Substitutions in a minibinder against a Dialister HicB-like antitoxin

The binder covered an exposed β-strand edge, a neighbouring helix and several surrounding side chains on its target, a Dialister protein containing a HicB-like antitoxin domain. Every structure and binding effect described here was computed, not measured.

Target sequence: MVQVGEKRNLMKYFYPAIFTLDRKKNEFRAVFPDLTGCAVKAESMAEAARKAREALGMALMELEEKGIEFPAASDECVLQRAYPCCQVGVVLLDMDVYRAYREYRMEQAELDSAEWAEKSKRRRLTLFQKVFGGR

Starting binder, 88 residues: GRRPLTEAAALIGGLRVLAVFEPDPPAPPTVVYVPPPDPAGRAAVKEAVAEFMDQLRELARRHPEPITPEDMREAFADLDEIVRREAQ

Computed backbone of the complex, before any changes:
């Protein structure tokens, strides 16, 4: 029996990040006000977004491991008023997917011998498709 | 060679969305959006963006090769329709 769709997004989290551009350094930065020390720097907006998602995932996994409740996300409109010269962007994280991705990366580190890396190339693709491709 | 990110950005019904794919090493897609000014529509936007991310994951499942900007144009068209429908 299929449950009503509200449960389908239980492990998806939305956290606002404050994005800034230092035009003189050509440096993008992203800071999550709700997560202490969760900030990144990059040379492009795409890289800043990618690094922000990774930093968010690592921060939430650390809280989960320690049994600490995830903080409430700040109101995006309040943040935009507080930082009018910056761009607020909401970063989406699916914890089920991110957790599976981290396990995949840990297995890669263990299989980093030359022989195992060669034999696991096709296995990696299949595992990636099962974890990230959806169903 | 380089290890390029595949990225796409769109302005869809007033919603600005950035999607980023990492082909090597492969990683889950990154989705960032600019929150809309209308608080009444924000929950619907979150639902639409979550669905969009699931659609990007499904696209990756069907294509063992790196996702291109062309592949993402179809996903953005679908998101535009969802956002228009929900942002009434």
């Amino acid at each position: 029996m299929v449950q009503v769709g509200e449960k389908r997004n239980l492990m998806k989290y939305f956290y606002p990040a404050i994005f800034t551009l230092d035009r003189k350094k050509n440096e993008f930065r992203a800071v999550f006000p709700d997560l202490t020390g969760c900030a990144v720097k990059a040379e492009s907006m795409a890289e800043a977004a990618r690094k922000a998602r990774e930093a968010l995932g690592m921060a939430l996994m650390e809280l989960e491991e320690k049994g600490i409740e995830f903080p409430a996300a700040s109101d995006e409109c309040v943040l935009q008023r507080a930082y009018p010269c910056c761009q607020v962007g909401v970063v989406l994280l699916d914890m089920d997917v991110y957790r599976a991705y981290r396990e995949y990366r840990m297995e890669q580190a263990e299989l980093d011998s030359a022989e195992w890396a060669e034999k696991s190339k096709r296995r990696r693709l299949t595992l990636f498709q099962k974890v990230f491709g959806g169903r | 060679g380089r290890r390029p990110l595949t990225e796409a950005a769109a302005l869809i019904g007033g919603l600005r969305v950035l999607a980023v794919f990492e082909p090597d090493p492969p990683a889950p897609p990154t989705v960032v959006y600019v929150p809309p000014p209308d608080p009444a529509g924000r929950a619907a936007v979150k639902e639409a963006v979550a669905e969009f991310m699931d659609q990007l994951r499904e696209l990756a499942r069907r294509h063992p090769e790196p996702i291109t900007p062309e592949d993402m144009r179809e996903a953005f068209a679908d998101l535009d329709e969802i956002v228009r429908r929900e942002a009434q």

At the start, the binder's third strand paired with the target through backbone hydrogen bonds, V31 to target L92 and Y33 to target V90. Binder L5, V20, E22 and T30 lay against the target helix around A46 and R50, while the binder's first helix reached target K12, F14 and E76. All substitutions below are in the binder.

1. P4R+A40R gave higher predicted affinity than the start and became the running best. Neither position, one in a loop and one in the first helix, touched the target steadily before or after. Binder R57 also came off target F132, so the contacts do not explain the gain.

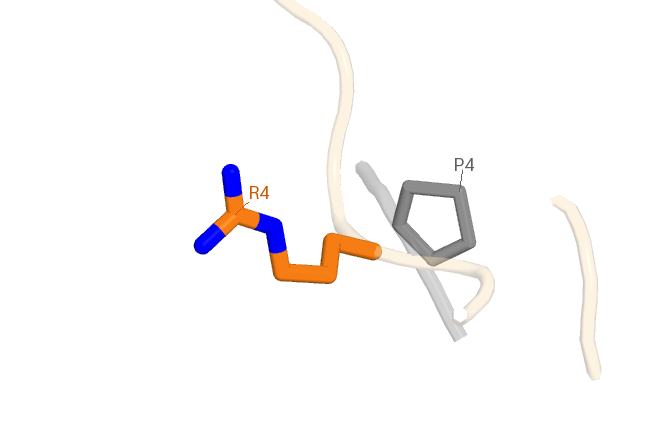
P4R, with no target residue near enough to draw; close-ups show old side chains in gray, new ones in orange and target residues in blue. Only one of the repeated predictions is pictured each time, with dashes for its possible hydrogen bonds; the text follows the consensus of the predictions, so the two can differ.

2. L18F+V32L was predicted to bind much more weakly and was dropped. On the second strand, L18 had only grazed target M45 and A49, whereas phenylalanine rested on both and on A46. On the pairing strand, position 32 kept target V91 but traded G89 for F19. Two larger side chains so close together may have crowded the interface.

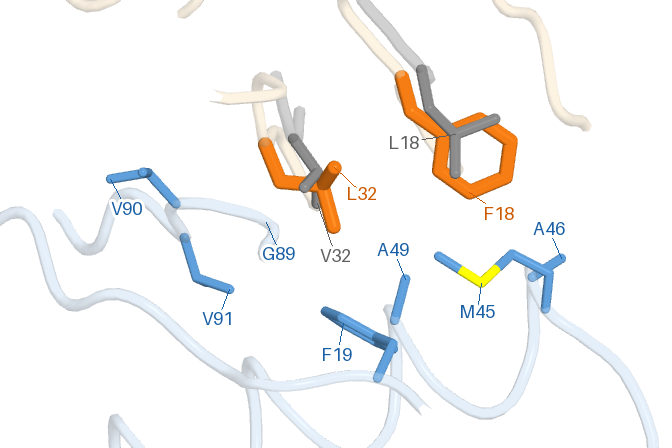
V32L and L18F beside target F19, M45, A46, A49 and G89 to V91.

3. With A8S+V31I+V34I, predicted binding was reduced, and the running best stood. Position 8 stayed clear of the target, I31 kept the backbone bond to target L92, and I34 touched target Q87 as valine had. Binder P35 lost target V90, but no cause was evident.

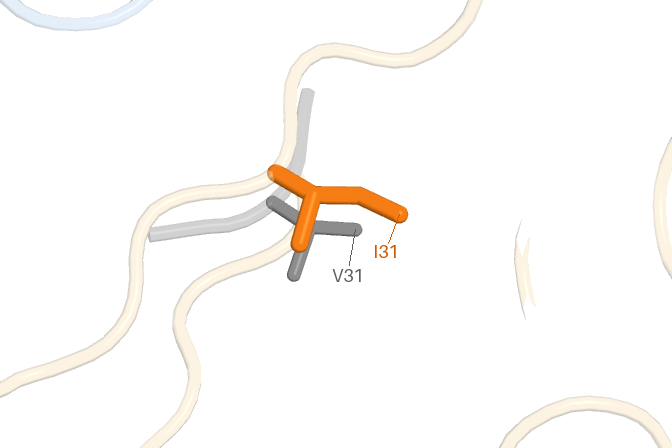
V31I, with no target residue close enough to appear.

4. E22K+R57K lowered predicted affinity and was not kept. In its loop, E22 had formed a salt bridge with target R50, which lysine cannot do. K57, in the first helix, gained a bridge to target D94 but sat near the like charge of target K12. Either unfavorable charge pairing could have contributed.

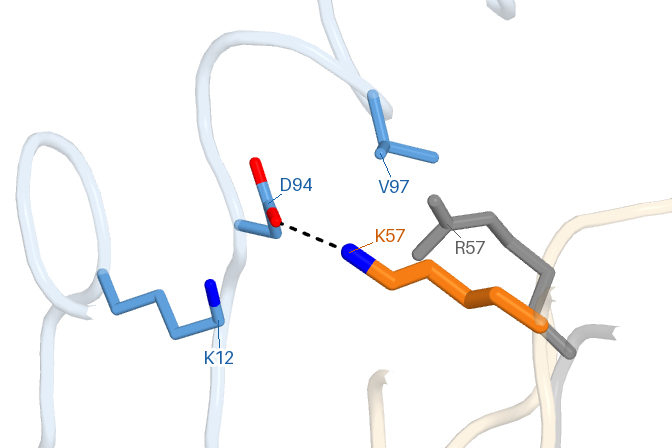
R57K with target K12, D94 and V97.

5. The predicted effect of L5I+R42H was negative, so the pair was discarded. Loop residue L5 had covered target A46, E47 and R50, but isoleucine, which branches nearer the backbone, reached only E47. In the first helix, the shorter and mostly neutral histidine lost R42's salt bridges to target D75 and E76.

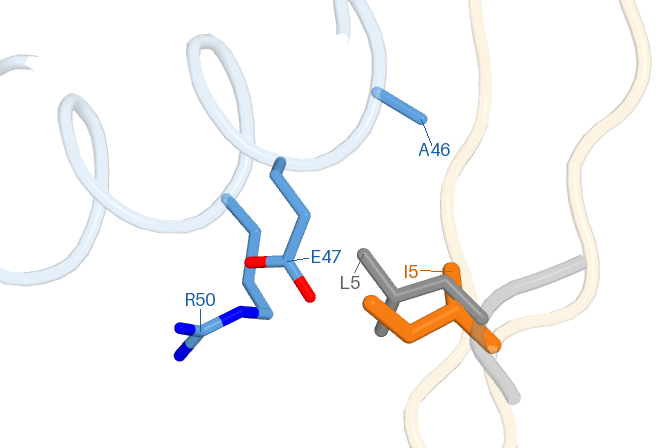
L5I against target A46, E47 and R50.

6. E22R+Y33F+R42K greatly reduced predicted binding and was rejected. No reliable binding arrangement emerged, so the new contacts are unknown. The substitutions reversed the charge that had paired with target R50, removed the hydroxyl from the ring lying on target F14 and V90, and altered the partner of target D75 and E76.

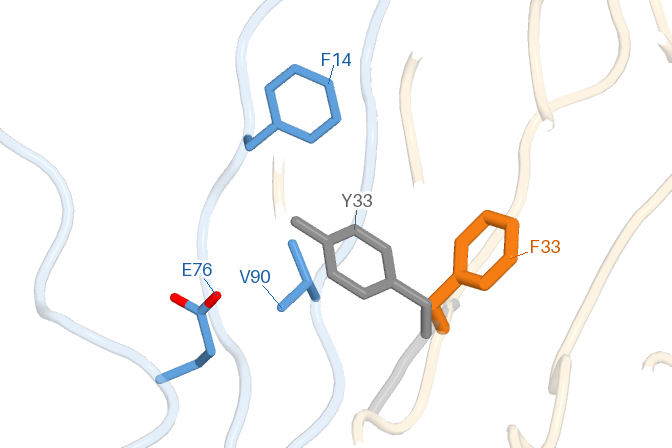
Y33F near target F14, E76 and V90.

7. V34I+M53K+D71R was predicted to bind much more tightly and became the running best. I34 still touched target Q87, K53 gave up methionine's contacts with target L92 and D94, and position 71 made no steady contact before or after. The binder shifted, however, and its second helix engaged the target: E74 met target V97 and D78 formed a salt bridge with target K12. Binder Y33 also gained target L92.

Placing a charge at position 53 may have displaced the first helix in favor of the second. V34I had also been part of candidate 3, which lost, and none of the three substitutions was tested alone.

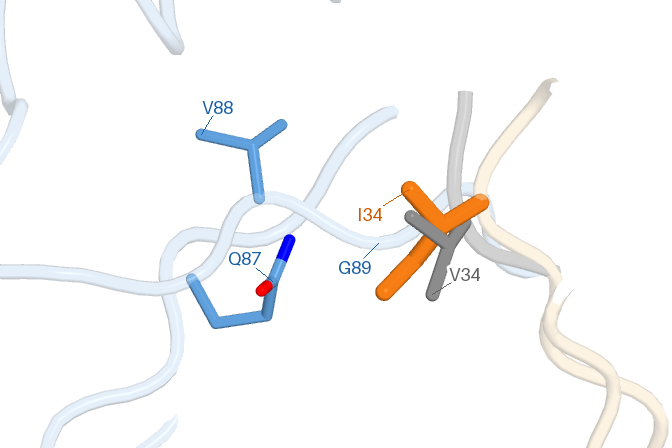
V34I alongside target Q87, V88 and G89.

8. Predicted affinity was far lower for V32A+E86K, which yielded no dependable model of the complex and was set aside. Lysine might have been expected to relieve the repulsion between E86, in the second helix, and target E76. Alanine, though, removed the branched side chain that had sat on target F19, G89 and V91, plausibly leaving a gap.

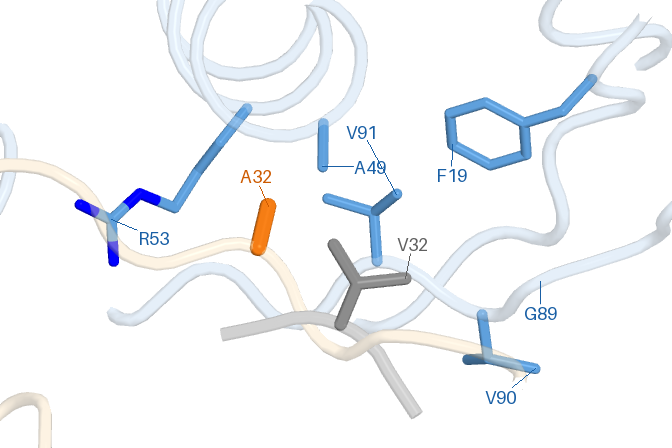
V32A amid target F19, A49, R53 and G89 to V91.

9. L5E+L18F+E86D had a strongly negative predicted effect and was not retained. E5 formed a salt bridge with target R50 but lost leucine's packing along that helix. F18 again pressed on target M45, A46 and A49, and D86 no longer sat near target E76. A new bridge and one less repulsion were apparently not enough to offset the other changes.

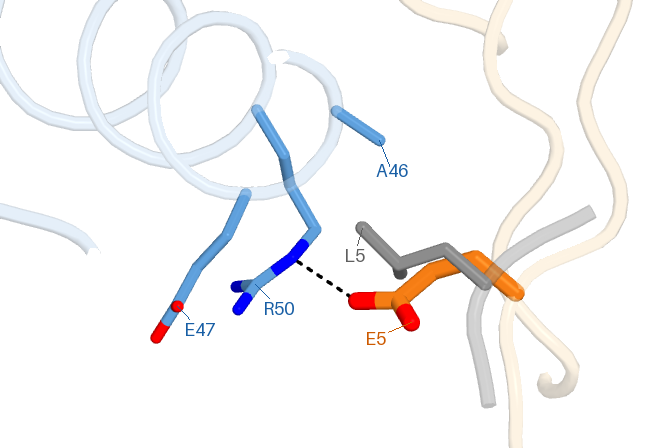
L5E next to target A46, E47 and R50.

10. L18E+D78E left predicted binding sharply reduced and was dropped. E18 placed a charge against nonpolar target A46. E78, one methylene longer than aspartate, still touched target L92 but lost the bridge to target K12, suggesting that reach matters as well as charge. The binder moved, and its E22 and P28 lost their polar links to target R53.

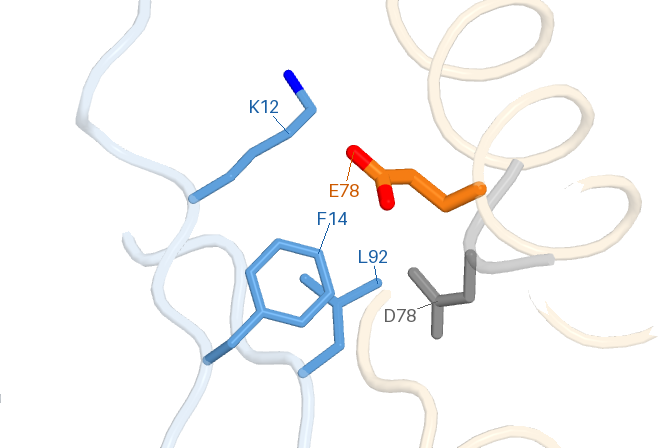
D78E with target K12, F14 and L92.

11. E81R+I82F, both in the second helix, was predicted to bind far more weakly and was discarded. E81 had lain against target N9, K12 and F14; arginine, perhaps repelled by K12, touched L92 instead. F82 spread from target L92 onto F14 and V90. As the binder shifted, its Y33 lost F14 and L92, so the new ring may have competed for the tyrosine's place.

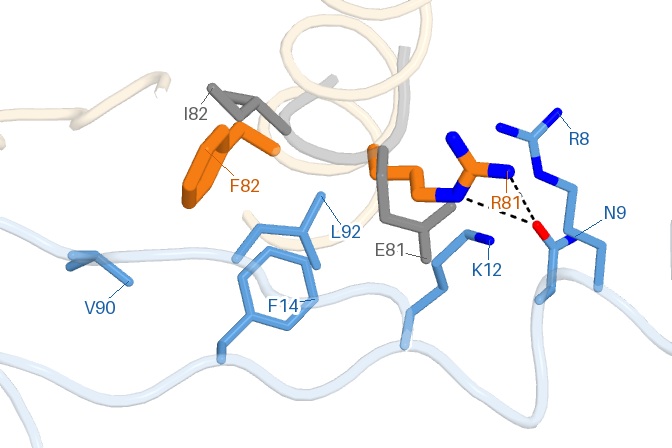
E81R and I82F among target R8, N9, K12, F14, V90 and L92.

12. For P28Q+P35I, predicted affinity fell steeply, leaving the running best in place. Q28 lost the loop proline's backbone bond to target R53 and its packing on target Y101. I35 added contacts, including a backbone bond to target V88 that proline, lacking an amide hydrogen, cannot donate. Yet the binder shifted and its D78 lost target K12. The prolines may have helped set the strand's position from either end.

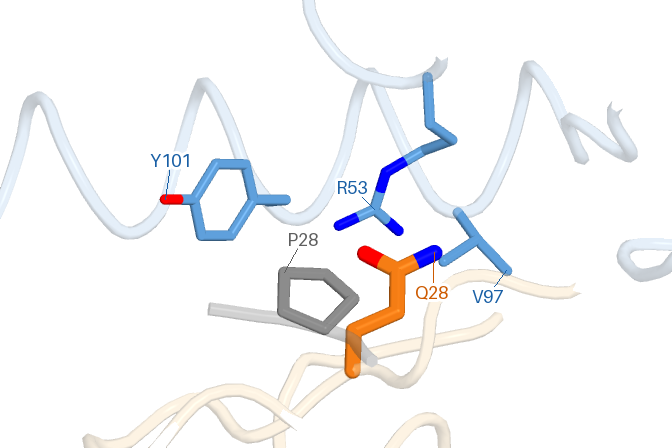
P28Q near target R53, V97 and Y101.

13. R16N+Y33L+R85L greatly lowered predicted affinity and was rejected, with no trustworthy placement on the target. R16, on the second strand, had only brushed target Q87. The likelier costs were the loss of Y33's ring from target F14, V90 and L92, and of the second-helix salt bridge between R85 and target E76.

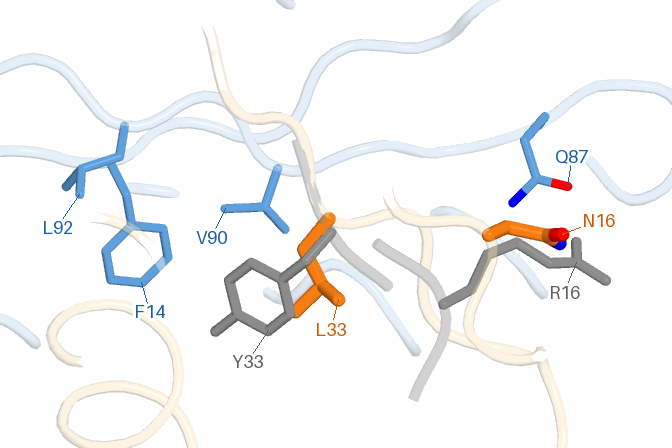
Y33L and R16N with target F14, Q87, V90 and L92.

14. The predicted effect of A27W+V32F was strongly negative, and neither was carried forward. In the loop, W27 touched target E54 rather than Y101. F32 kept valine's partners and added target M45, A49 and V90, but the binder moved and its Y33 and I82 came off target L92. Together with the leucine and alanine candidates, this suggests a site sized for valine, although each came with another substitution.

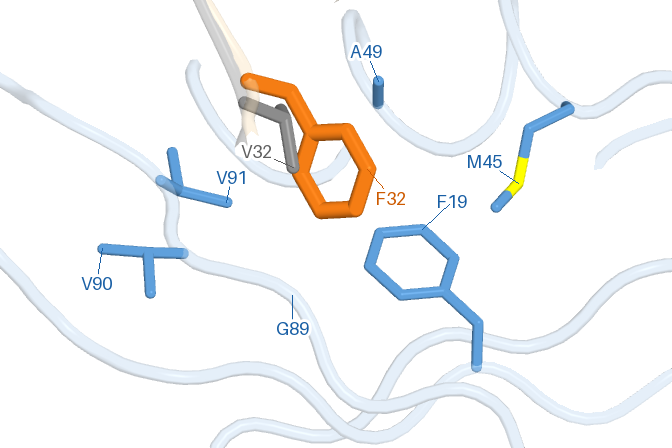
V32F surrounded by target F19, M45, A49 and G89 to V91.

15. L5F+A77M+E81S was predicted to bind much more weakly and was not kept. F5 retained only target A46. In the second helix, M77 lost alanine's faint touch on target K12, and the short S81 lost target N9, K12 and F14. The binder shifted, presumably having less grip at both sites.

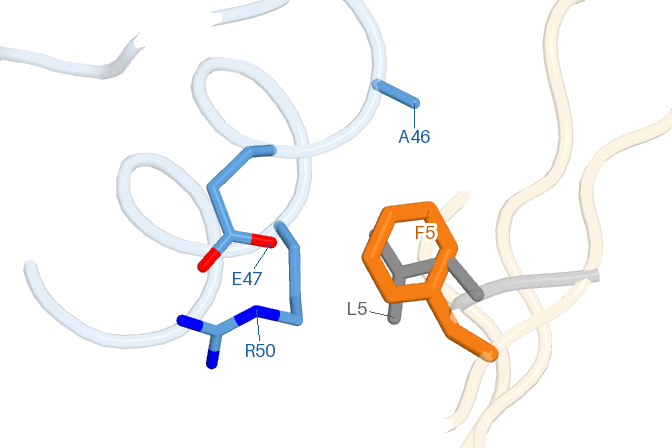
L5F beside target A46, E47 and R50.

16. With A27M+I34L+R85M, predicted binding was markedly reduced, so the running best stayed. M27 added target R105 and L34 added target M45, while M85 kept target F14 but could not bridge to E76. Although binder R42 took up that bridge, binder Y33 lost target F14 and L92. The added contacts seemingly did not make up for these losses.

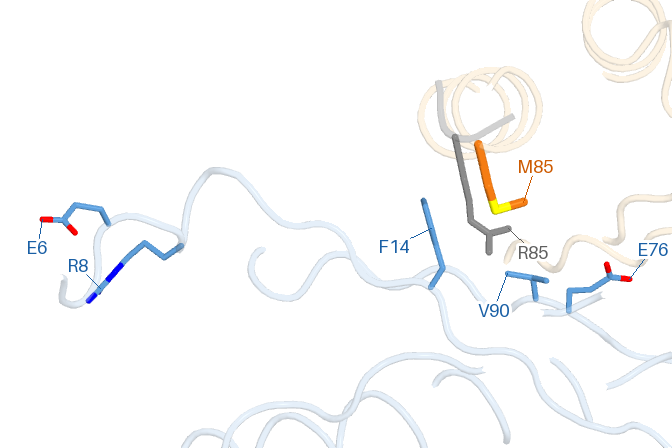
R85M with target E6, R8, F14, E76 and V90.

17. I34Y+E74D+R85F gave much lower predicted affinity and was dropped. Y34 added target G89 to its Q87 contact, but the shorter D74 no longer reached target V97, and F85 held neither target F14 nor E76. The binder shifted, and a loosened second helix is a plausible explanation.

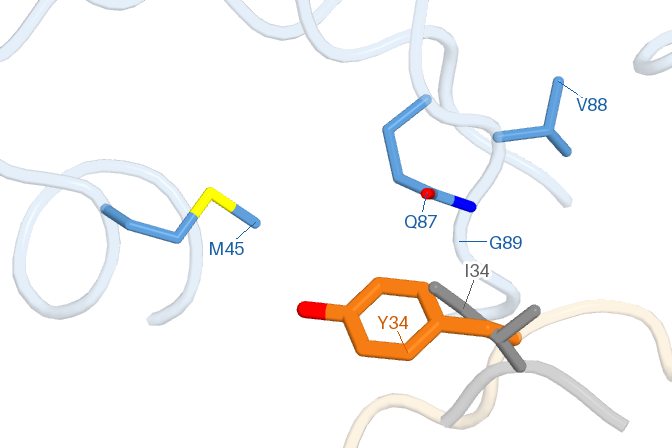
I34Y against target M45, Q87, V88 and G89.

The best design overall was candidate 7, carrying P4R+V34I+A40R+M53K+D71R. Its interface was modelled with confidence, and its predicted affinity was far higher than that of the start.

Final binder: GRRRLTEAAALIGGLRVLAVFEPDPPAPPTVVYIPPPDPRGRAAVKEAVAEFKDQLRELARRHPEPITPERMREAFADLDEIVRREAQ

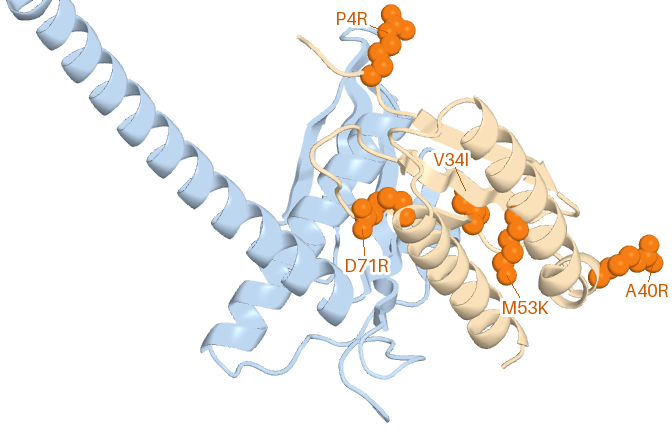
The final complex, with the target in pale blue, the binder in pale orange and side chains that differ from the start as orange spheres.

Since substitutions always came in groups, the preferences at single positions are inferences. The predictions favor a binder strand paired with target V90 and L92, carrying valine at 32 against target F19, G89 and V91, and tyrosine at 33 across target F14, V90 and L92. Along the target helix, they favor leucine at binder position 5 and an acid at 22 for target R50 and R53, with prolines at 28 and 35 flanking the pairing strand.

They also favor a docked second helix, with binder E74 on target V97, D78 and E81 at target K12, I82 on target L92, and R85 spanning target F14 and E76. The changes to avoid are extra bulk at binder positions 18, 32 and 82, a smaller residue at 32, positive charge at 22 or 81, and loss of the charge at 85. On this surface, the models favor side chains that fit and preserve the binder's placement over ones that simply touch more of the target.